Side-chain substitutions in a minibinder against ribonuclease VapC

The target is ribonuclease VapC from Actinomycetes.

Target sequence: MIYLDSSALLKLLHTEQDSDALENWLPLDVDWLSSELAWTEVLRATRRIDEDWLPEAMNLLRMLDLIPVTRPVLERAALIAAPVLRSPDAIHLATAELVRHGLTAFVSYDDRLDSAARAAGHPTFRPRDPSG

Starting binder sequence: QEFAEEALIRRLFELIQGFKKSVVKFKKDKGKKPRVSRVILRLAKRKIKVLLNFLNEKGILSQEEVEKYLKEI

Structure prediction before any mutation:
């Protein structure tokens, strides 16, 4: 299984630095997971970037296994020891902990979340364009 | 049990028809949003393959039937 946060999902939807590297690396033989919070984060960001992409953003999100934001997840997120981590990113990290044993990659292009996930022992990975 | 098998076969059919509709739609839109279209189609194809393997492991579909459906995607 791989976990993708909203920054990784947005990089697939919109052309940014490393978008091609991410697409080329993405394993097709595993489940793709995120939080249900990604529904709100990705769609709100897509509306700000270009509303014409809303149908594609919804279609991508429907292809993922979105893990519910439950009370246990929120309680775990509140206790994460990375004090600079904002609540949405803490929820992503707490959500990934539910599937830790099956997780082969944690993918985020947010530096704070990537660093916190690595410190928590998640298999972090950020595909990058060559020479970039 | 028979209801569960019928529901899974119906889900398989819906996934395959949905995949075919998406291929047609994304071919018309290919020059506009090619990356996300490729990703969505690849994920949809994977979901069909996973369900086909499950149905084969449960003895609901033969290997020949699985291969027949694979040719449709």
């Amino acid at each position: 299984m791989i976990y993708l946060d909203s920054s990784a999902l947005l990089k697939l939807l919109h052309t940014e630095q490393d978008s091609d590297a991410l697409e080329n690396w993405l394993p097709l033989d595993v489940d793709w997971l995120s939080s249900e919070l990604a529904w709100t984060e990705v769609l709100r960001a897509t509306r700000r970037i270009d509303e014409d992409w809303l149908p594609e953003a919804m279609n991508l999100l429907r292809m993922l296994d979105l893990i519910p934001v439950t009370r246990p997840v929120l309680e775990r997120a509140a206790l994460i020891a990375a004090p600079v981590l904002r609540s949405p990113d803490a929820i992503h990290l707490a959500t990934a902990e539910l599937v830790r044993h099956g997780l082969t990659a944690f993918v985020s292009y947010d530096d704070r979340l990537d660093s916190a996930a690595r410190a928590a022992g998640h298999p972090t990975f950020r595909p990058r364009d060559p020479s970039g | 049990q028979e209801f569960a098998e019928e529901a899974l076969i119906r889900r398989l059919f819906e996934l395959i028809q949905g995949f075919k509709k998406s291929v047609v739609k994304f071919k018309k839109d290919k020059g506009k949003k090619p990356r996300v279209s490729r990703v969505i189609l690849r994920l949809a194809k994977r979901k069909i393959k996973v369900l086909l393997n499950f149905l084969n492991e449960k003895g609901i579909l033969s290997q020949e039937e699985v291969e027949k459906y694979l040719k449709e995607i």

Every structure and every effect on binding described here comes from computational prediction, not from measurement.

The first variant, R42F, replaces an arginine in the binder's second helix that forms a salt bridge with target E23 and rests against target L28. With R42F, the predicted affinity of the binder for the target falls. The phenylalanine keeps the L28 contact but cannot pair with a carboxylate, so the lost salt bridge is the likely cost. The starting design is kept.

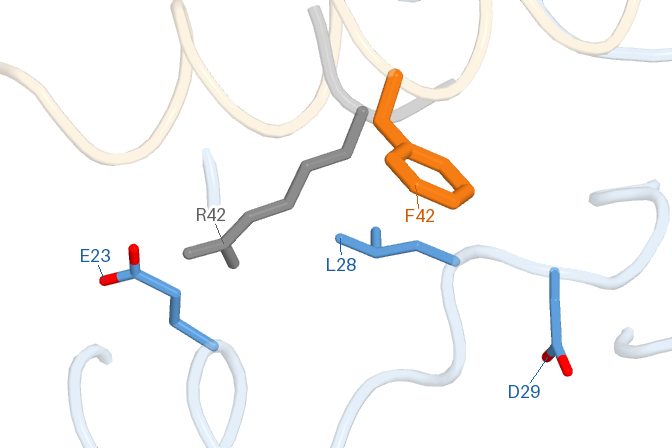
R42F beside target E23, L28 and D29, with the old side chain in gray, the new one in orange and the target's residues in blue. These views use one predicted model apiece and draw its polar contacts as dashes; the text follows the consensus of the predictions, so the two can differ.

One helical turn earlier, binder R38 also pairs with target E23, and R38K exchanges it for lysine. This variant is a predicted regression from the best design so far. Although still positive, K38 makes no lasting contact with the target. Arginine's longer reach and broad guanidinium group probably matter here as well as its charge.

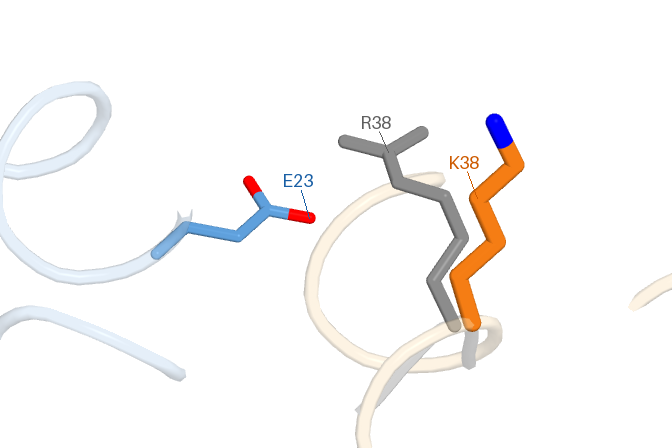
R38K with target E23.

R46N shortens a second-helix arginine that lies along target L28, D29 and V30, hydrogen bonds to the backbone of L28 and D29, and forms a salt bridge with target D31. Predicted affinity for the R46N variant stays about the same, and it is not adopted. The asparagine only grazes that stretch, while binder V39 gains contact with target E23. The arginine's interactions seem to bring little net benefit, perhaps because exposed polar groups are served nearly as well by water.

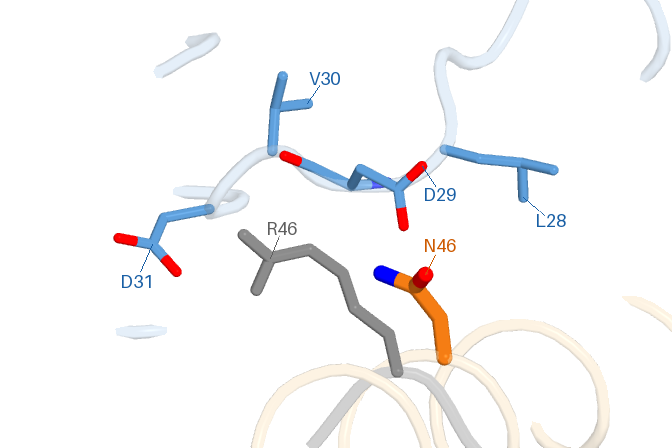
R46N with target L28, D29, V30 and D31.

R42W/L43F puts aromatic rings in place of both binder R42, the partner of target E23 and L28, and binder L43, which sits against target W32 and M63. With this pair, predicted affinity falls sharply. The complex cannot be modelled reliably, so no new contacts can be described. Losing the salt bridge and crowding the surface are both plausible causes, and the effect cannot be assigned to either substitution alone.

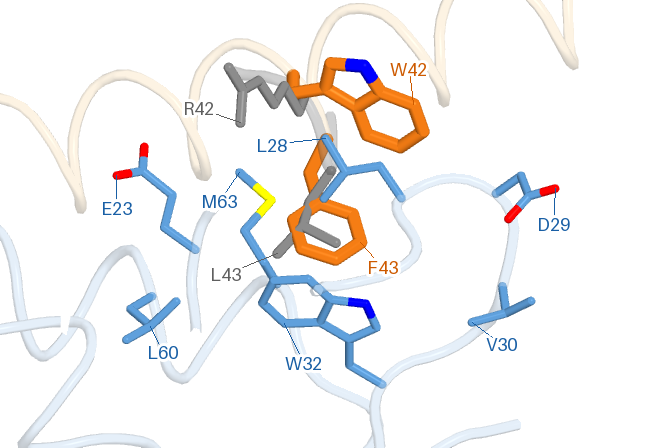
R42W/L43F with target E23, L28, D29, V30, W32, L60 and M63.

I40Q places a polar amide where a second-helix isoleucine meets N59 and L60 on a target helix. Relative to the best design so far, this is a predicted step backward. Q40 touches target M63 instead, and the binder shifts. Binder V39 gains target E23 and M63 and binder R42 bonds to the E23 backbone, but binder V36 loses target W53 and binder R46 loses target D29. The glutamine probably fits the largely nonpolar patch less well than isoleucine.

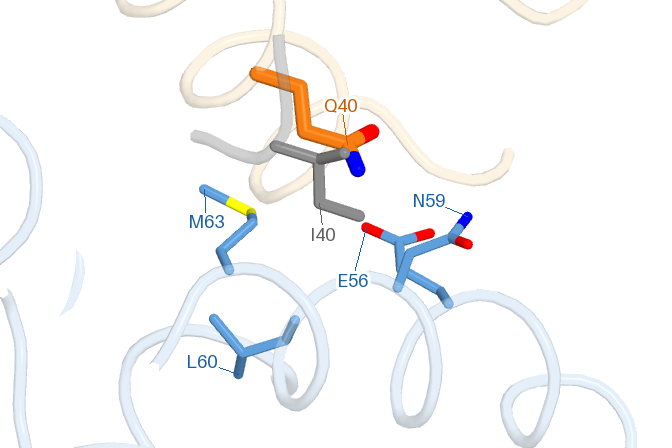
I40Q with target E56, N59, L60 and M63.

I40A trims the same isoleucine, the neighbor of target N59 and L60, to a methyl group. Predicted affinity for this variant goes down. Its placement on the target is uncertain, so any explanation is tentative, but alanine may be too small to fill the space that isoleucine occupies.

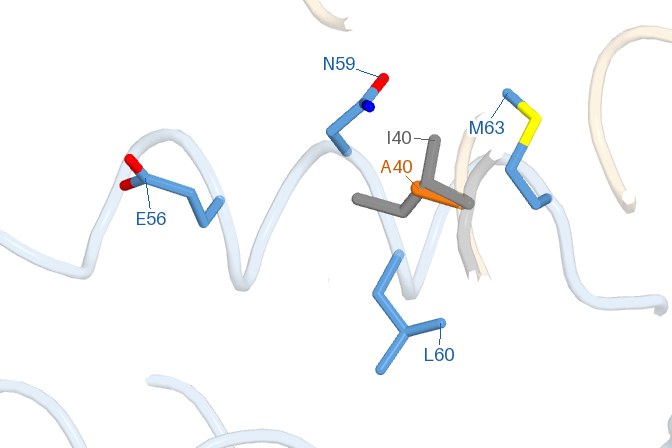
I40A with target E56, N59, L60 and M63.

V39L lengthens the adjacent binder valine, which lies against target W32. With V39L, predicted affinity stays roughly where it was, and valine is retained. The leucine reaches target L12 and L28 as well as W32, and binder R11 bonds to the backbone of target L64, while binder K21 comes near the like charge of target R62. Binder R35 loses target L12 and T15, and binder V36 loses target L13. Gains and losses appear to cancel.

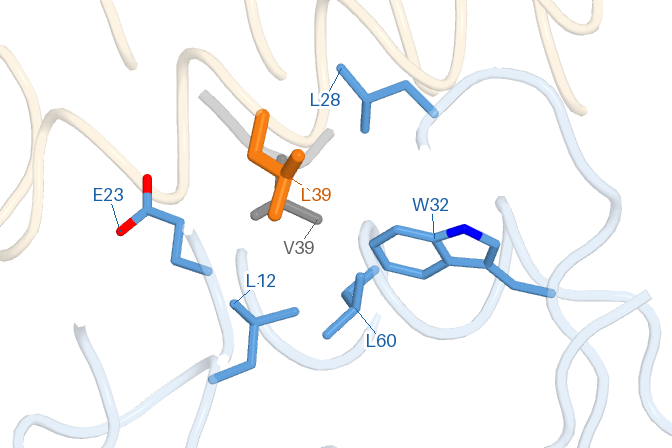
V39L with target L12, E23, L28, W32 and L60.

K47F replaces a lysine farther along the second helix that leans on target M63. The variant is predicted to bind more weakly than the best design so far. The ring finds no stable partner, and the binder moves. Binder F26 and K30 pick up target W53 and D52, respectively, while binder K33 and V36 lose W53 and binder I40 loses target L60. A rigid ring may be unable to lie against the methionine as the flexible lysine does.

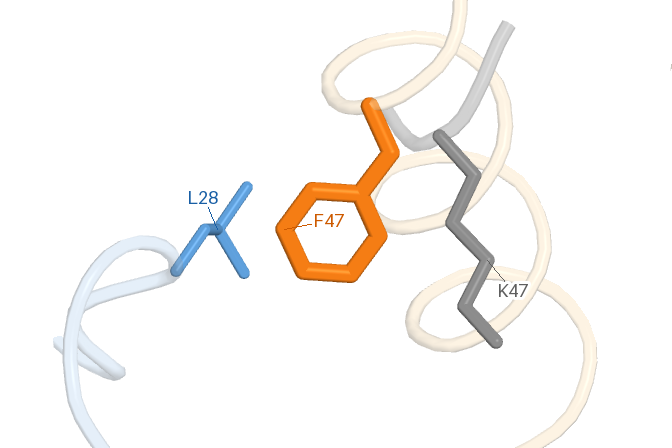
K47F with target L28, the old binder superimposed on the new pose.

I40F introduces an aromatic ring where the binder's isoleucine contacts target N59 and L60. Predicted affinity for the I40F variant goes down steeply, and no dependable binding arrangement emerges. The ring may be too bulky. Since polar, smaller and larger replacements all fare worse, this site seems to need a nonpolar side chain close to isoleucine in size and shape.

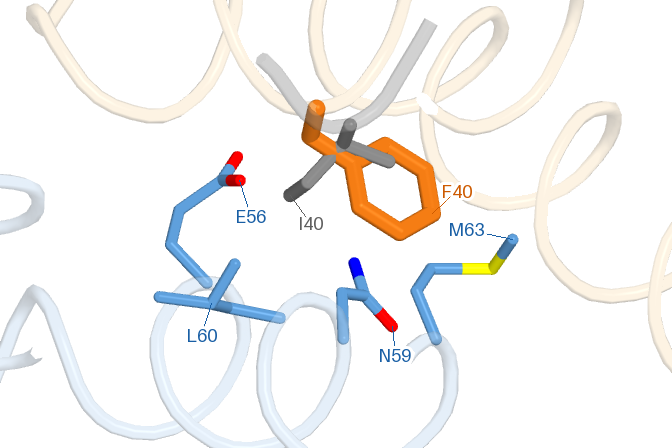
I40F with target E56, N59, L60 and M63.

R46A removes the binder arginine's hydrogen bonds to the backbone of target L28 and D29, along with its salt bridge to target D31. With R46A, the predicted affinity of the binder for the target rises, and this becomes the best design so far. The alanine touches only L28. Binder L43 now also reaches L28, binder V39 meets target E23, and binder R35 bonds to the backbone of target S19 while giving up some contact with E23. Alanine favors helices and may let this one settle against the target. Asparagine is also short but is a poor helix former, which could explain why it brings no gain.

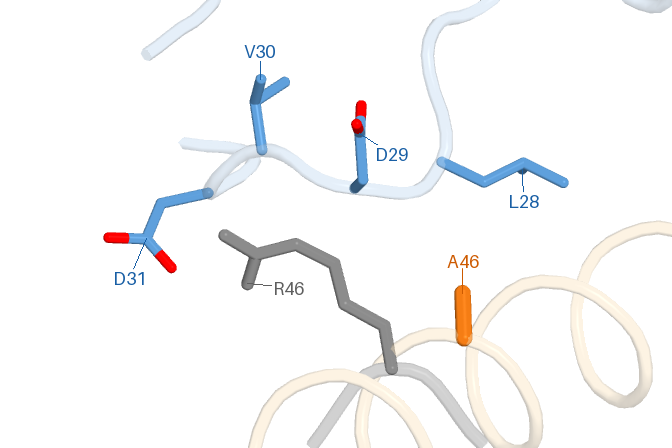
R46A with target L28, D29, V30 and D31.

On the R46A background, V36I/V39L enlarges two second-helix valines: V36, which contacts target L13, E56 and L60, and V39, which contacts target L12, E23 and W32. The pair is a predicted regression from the best design so far. I36 adds target W53, but L39 keeps only L12, and binder R38 loses its salt bridge to E23. The combined bulk may displace the helix. V39L alone was tested only before R46A, so neither substitution can be singled out.

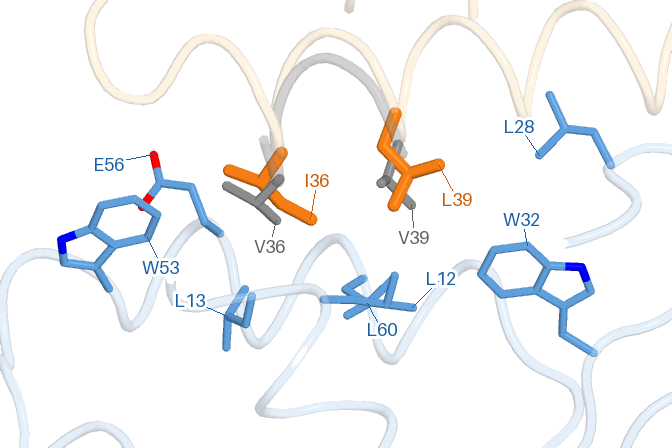
V36I/V39L with target L12, L13, L28, W32, W53, E56 and L60.

R38H substitutes histidine for the binder arginine paired with target E23. Predicted affinity for this variant drops sharply. H38 only brushes the glutamate. Histidine is short and mostly uncharged at neutral pH, so it probably lacks both the reach and the charge needed here, whereas lysine at least retains the charge.

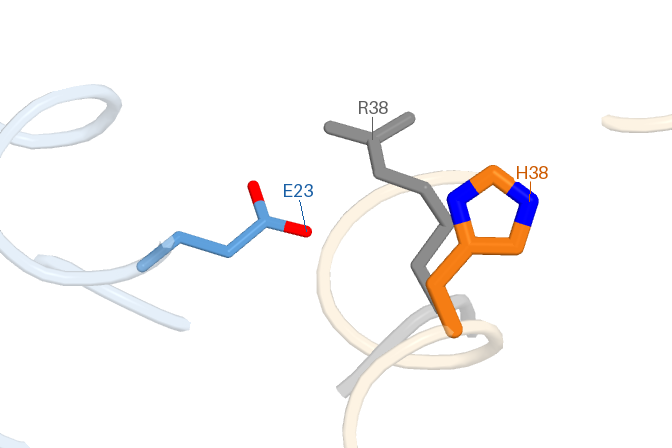
R38H with target E23.

K25E reverses the charge of a lysine in the binder's first helix that forms a salt bridge with target E56. With K25E, predicted affinity is essentially unchanged, and the substitution is not kept. E25 makes only a glancing contact with target N59. Unlike the pairings with target E23, this salt bridge appears dispensable.

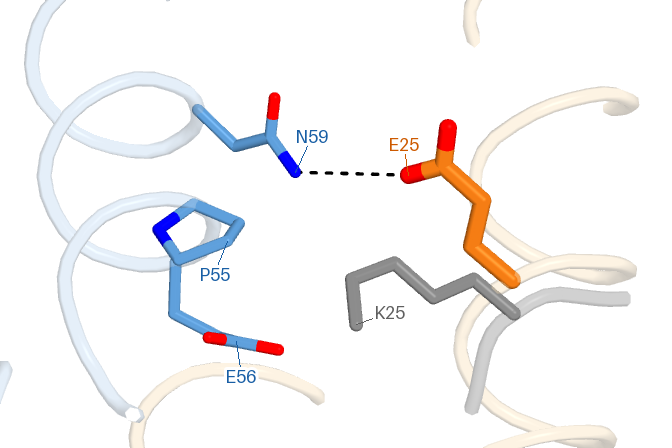
K25E with target P55, E56 and N59.

D29Y replaces a first-helix aspartate of the binder that sits close to the like charge of target E56. The result is a predicted loss relative to the best design so far. The tyrosine makes no persistent target contact. In the following binder loop, P34 gains target W53, but K33 loses W53, E56 and its hydrogen bond to the target D52 backbone. Disturbing that loop may cost more than relieving the repulsion saves.

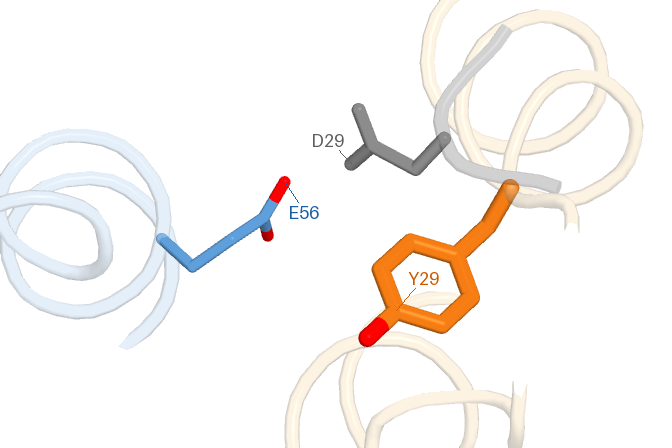
D29Y with target E56.

K25A cuts the binder lysine paired with target E56 back to a methyl group. Predicted affinity for the K25A variant goes up, and it is carried forward alongside R46A. A25 is only lightly in touch with E56. Binder R11 gains hydrogen bonds to the backbone of target R62, M63 and L64, while binder K47 loses one to M63. Because glutamate brings no gain, small size is a likelier explanation than removal of the positive charge, and it may let the first helix approach the target more closely.

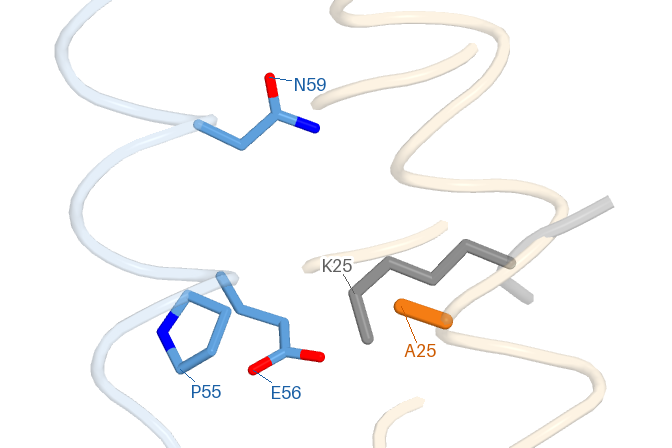
K25A with target P55, E56 and N59.

V50M lengthens a second-helix valine that has no regular contact with the target. With V50M, predicted affinity falls. The methionine reaches target D29, but the backbone hydrogen bond from binder G18 to target N59 disappears. A nonpolar side chain probably gains little beside an aspartate, although the contacts do not explain the distant loss.

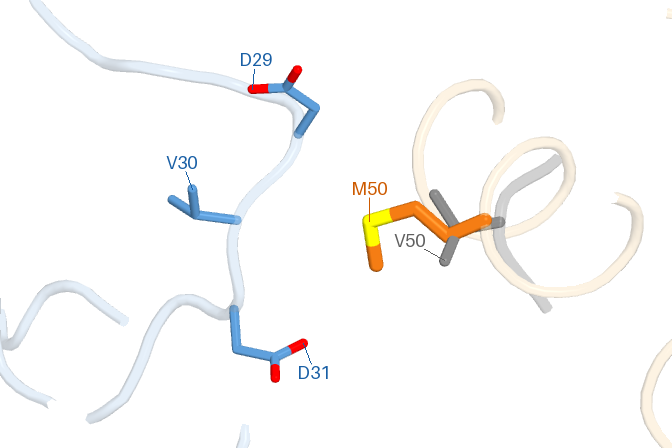
V50M with target D29, V30 and D31.

L43I swaps the binder leucine that lies against target W32 and M63 for its beta-branched isomer. The prediction shows no real change from the best design so far, and leucine stays. I43 holds W32 but loses M63, which suggests that covering the tryptophan is the more important role of this position.

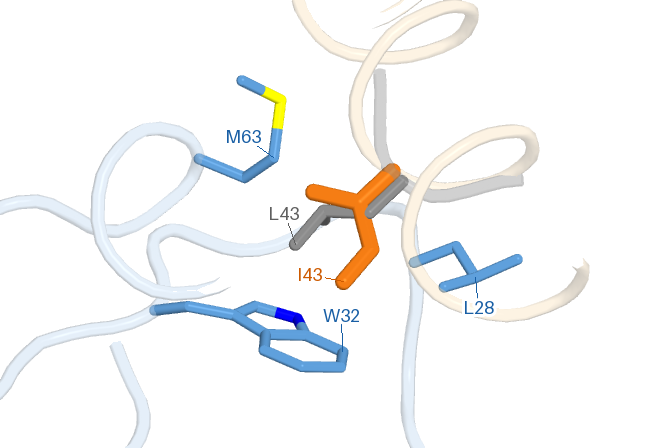
L43I with target L28, W32 and M63.

Q1S/V23A alters the binder's N-terminal residue and a valine in its first helix, neither of which has a sustained contact with the target. Predicted affinity for this variant goes up, and both substitutions are kept. Neither new side chain engages the target. However, binder S22 now hydrogen bonds to target E56 and N59, binder A25 settles against E56, and binder D29 no longer sits near that like charge. Binder R11 gives up its links to target L64 and D65. The effect seems indirect, perhaps a repositioning of the first helix, and neither substitution can be credited separately.

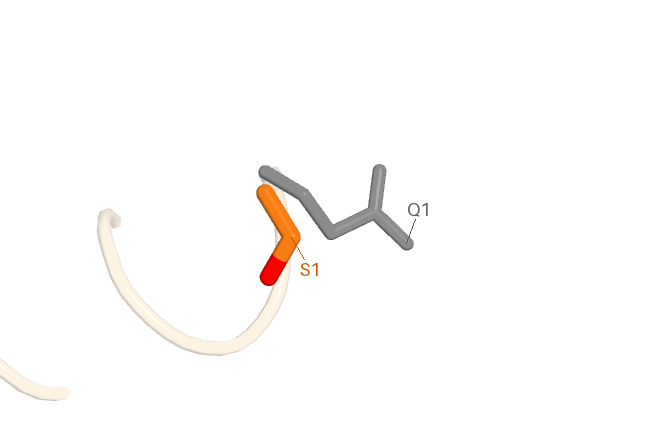
Q1S, with no target residue near enough to be drawn.

The best design overall is therefore Q1S/V23A/K25A/R46A. Its interface is modelled with confidence, and its predicted affinity is far higher than that of the starting design.

Final binder sequence: SEFAEEALIRRLFELIQGFKKSAVAFKKDKGKKPRVSRVILRLAKAKIKVLLNFLNEKGILSQEEVEKYLKEI

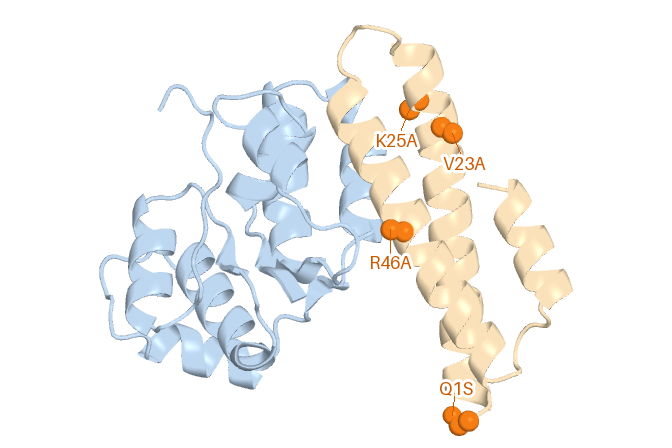
The final complex, with the target in pale blue, the binder in pale orange and the side chains that differ from the start as orange spheres.

The predictions favor a binder whose second helix lays medium-sized aliphatic side chains across the target's L12, L13, W32, W53, L60 and M63. Binder position 40 does best with isoleucine, position 43 accepts leucine or isoleucine, and valines suffice at 36 and 39. Beside this patch, target E23 favors arginine at binder positions 38 and 42. Binder R35 also pairs with target D20 and E23, though it is never varied. On the first helix, binder R11, L15, G18 and S22 meet the target helix running from E56 to M63, and these too are untested.

At the margins, the predictions favor alanine at binder positions 25 and 46, even at the price of salt bridges. They disfavor replacing the arginines at 38 and 42, making position 40 polar, small or bulky, enlarging 36 and 39 together, and placing methionine at 50. Every variant that introduces an aromatic ring is predicted to bind more weakly, so this surface appears to want compact nonpolar packing, arginines facing E23 and small side chains at its edges.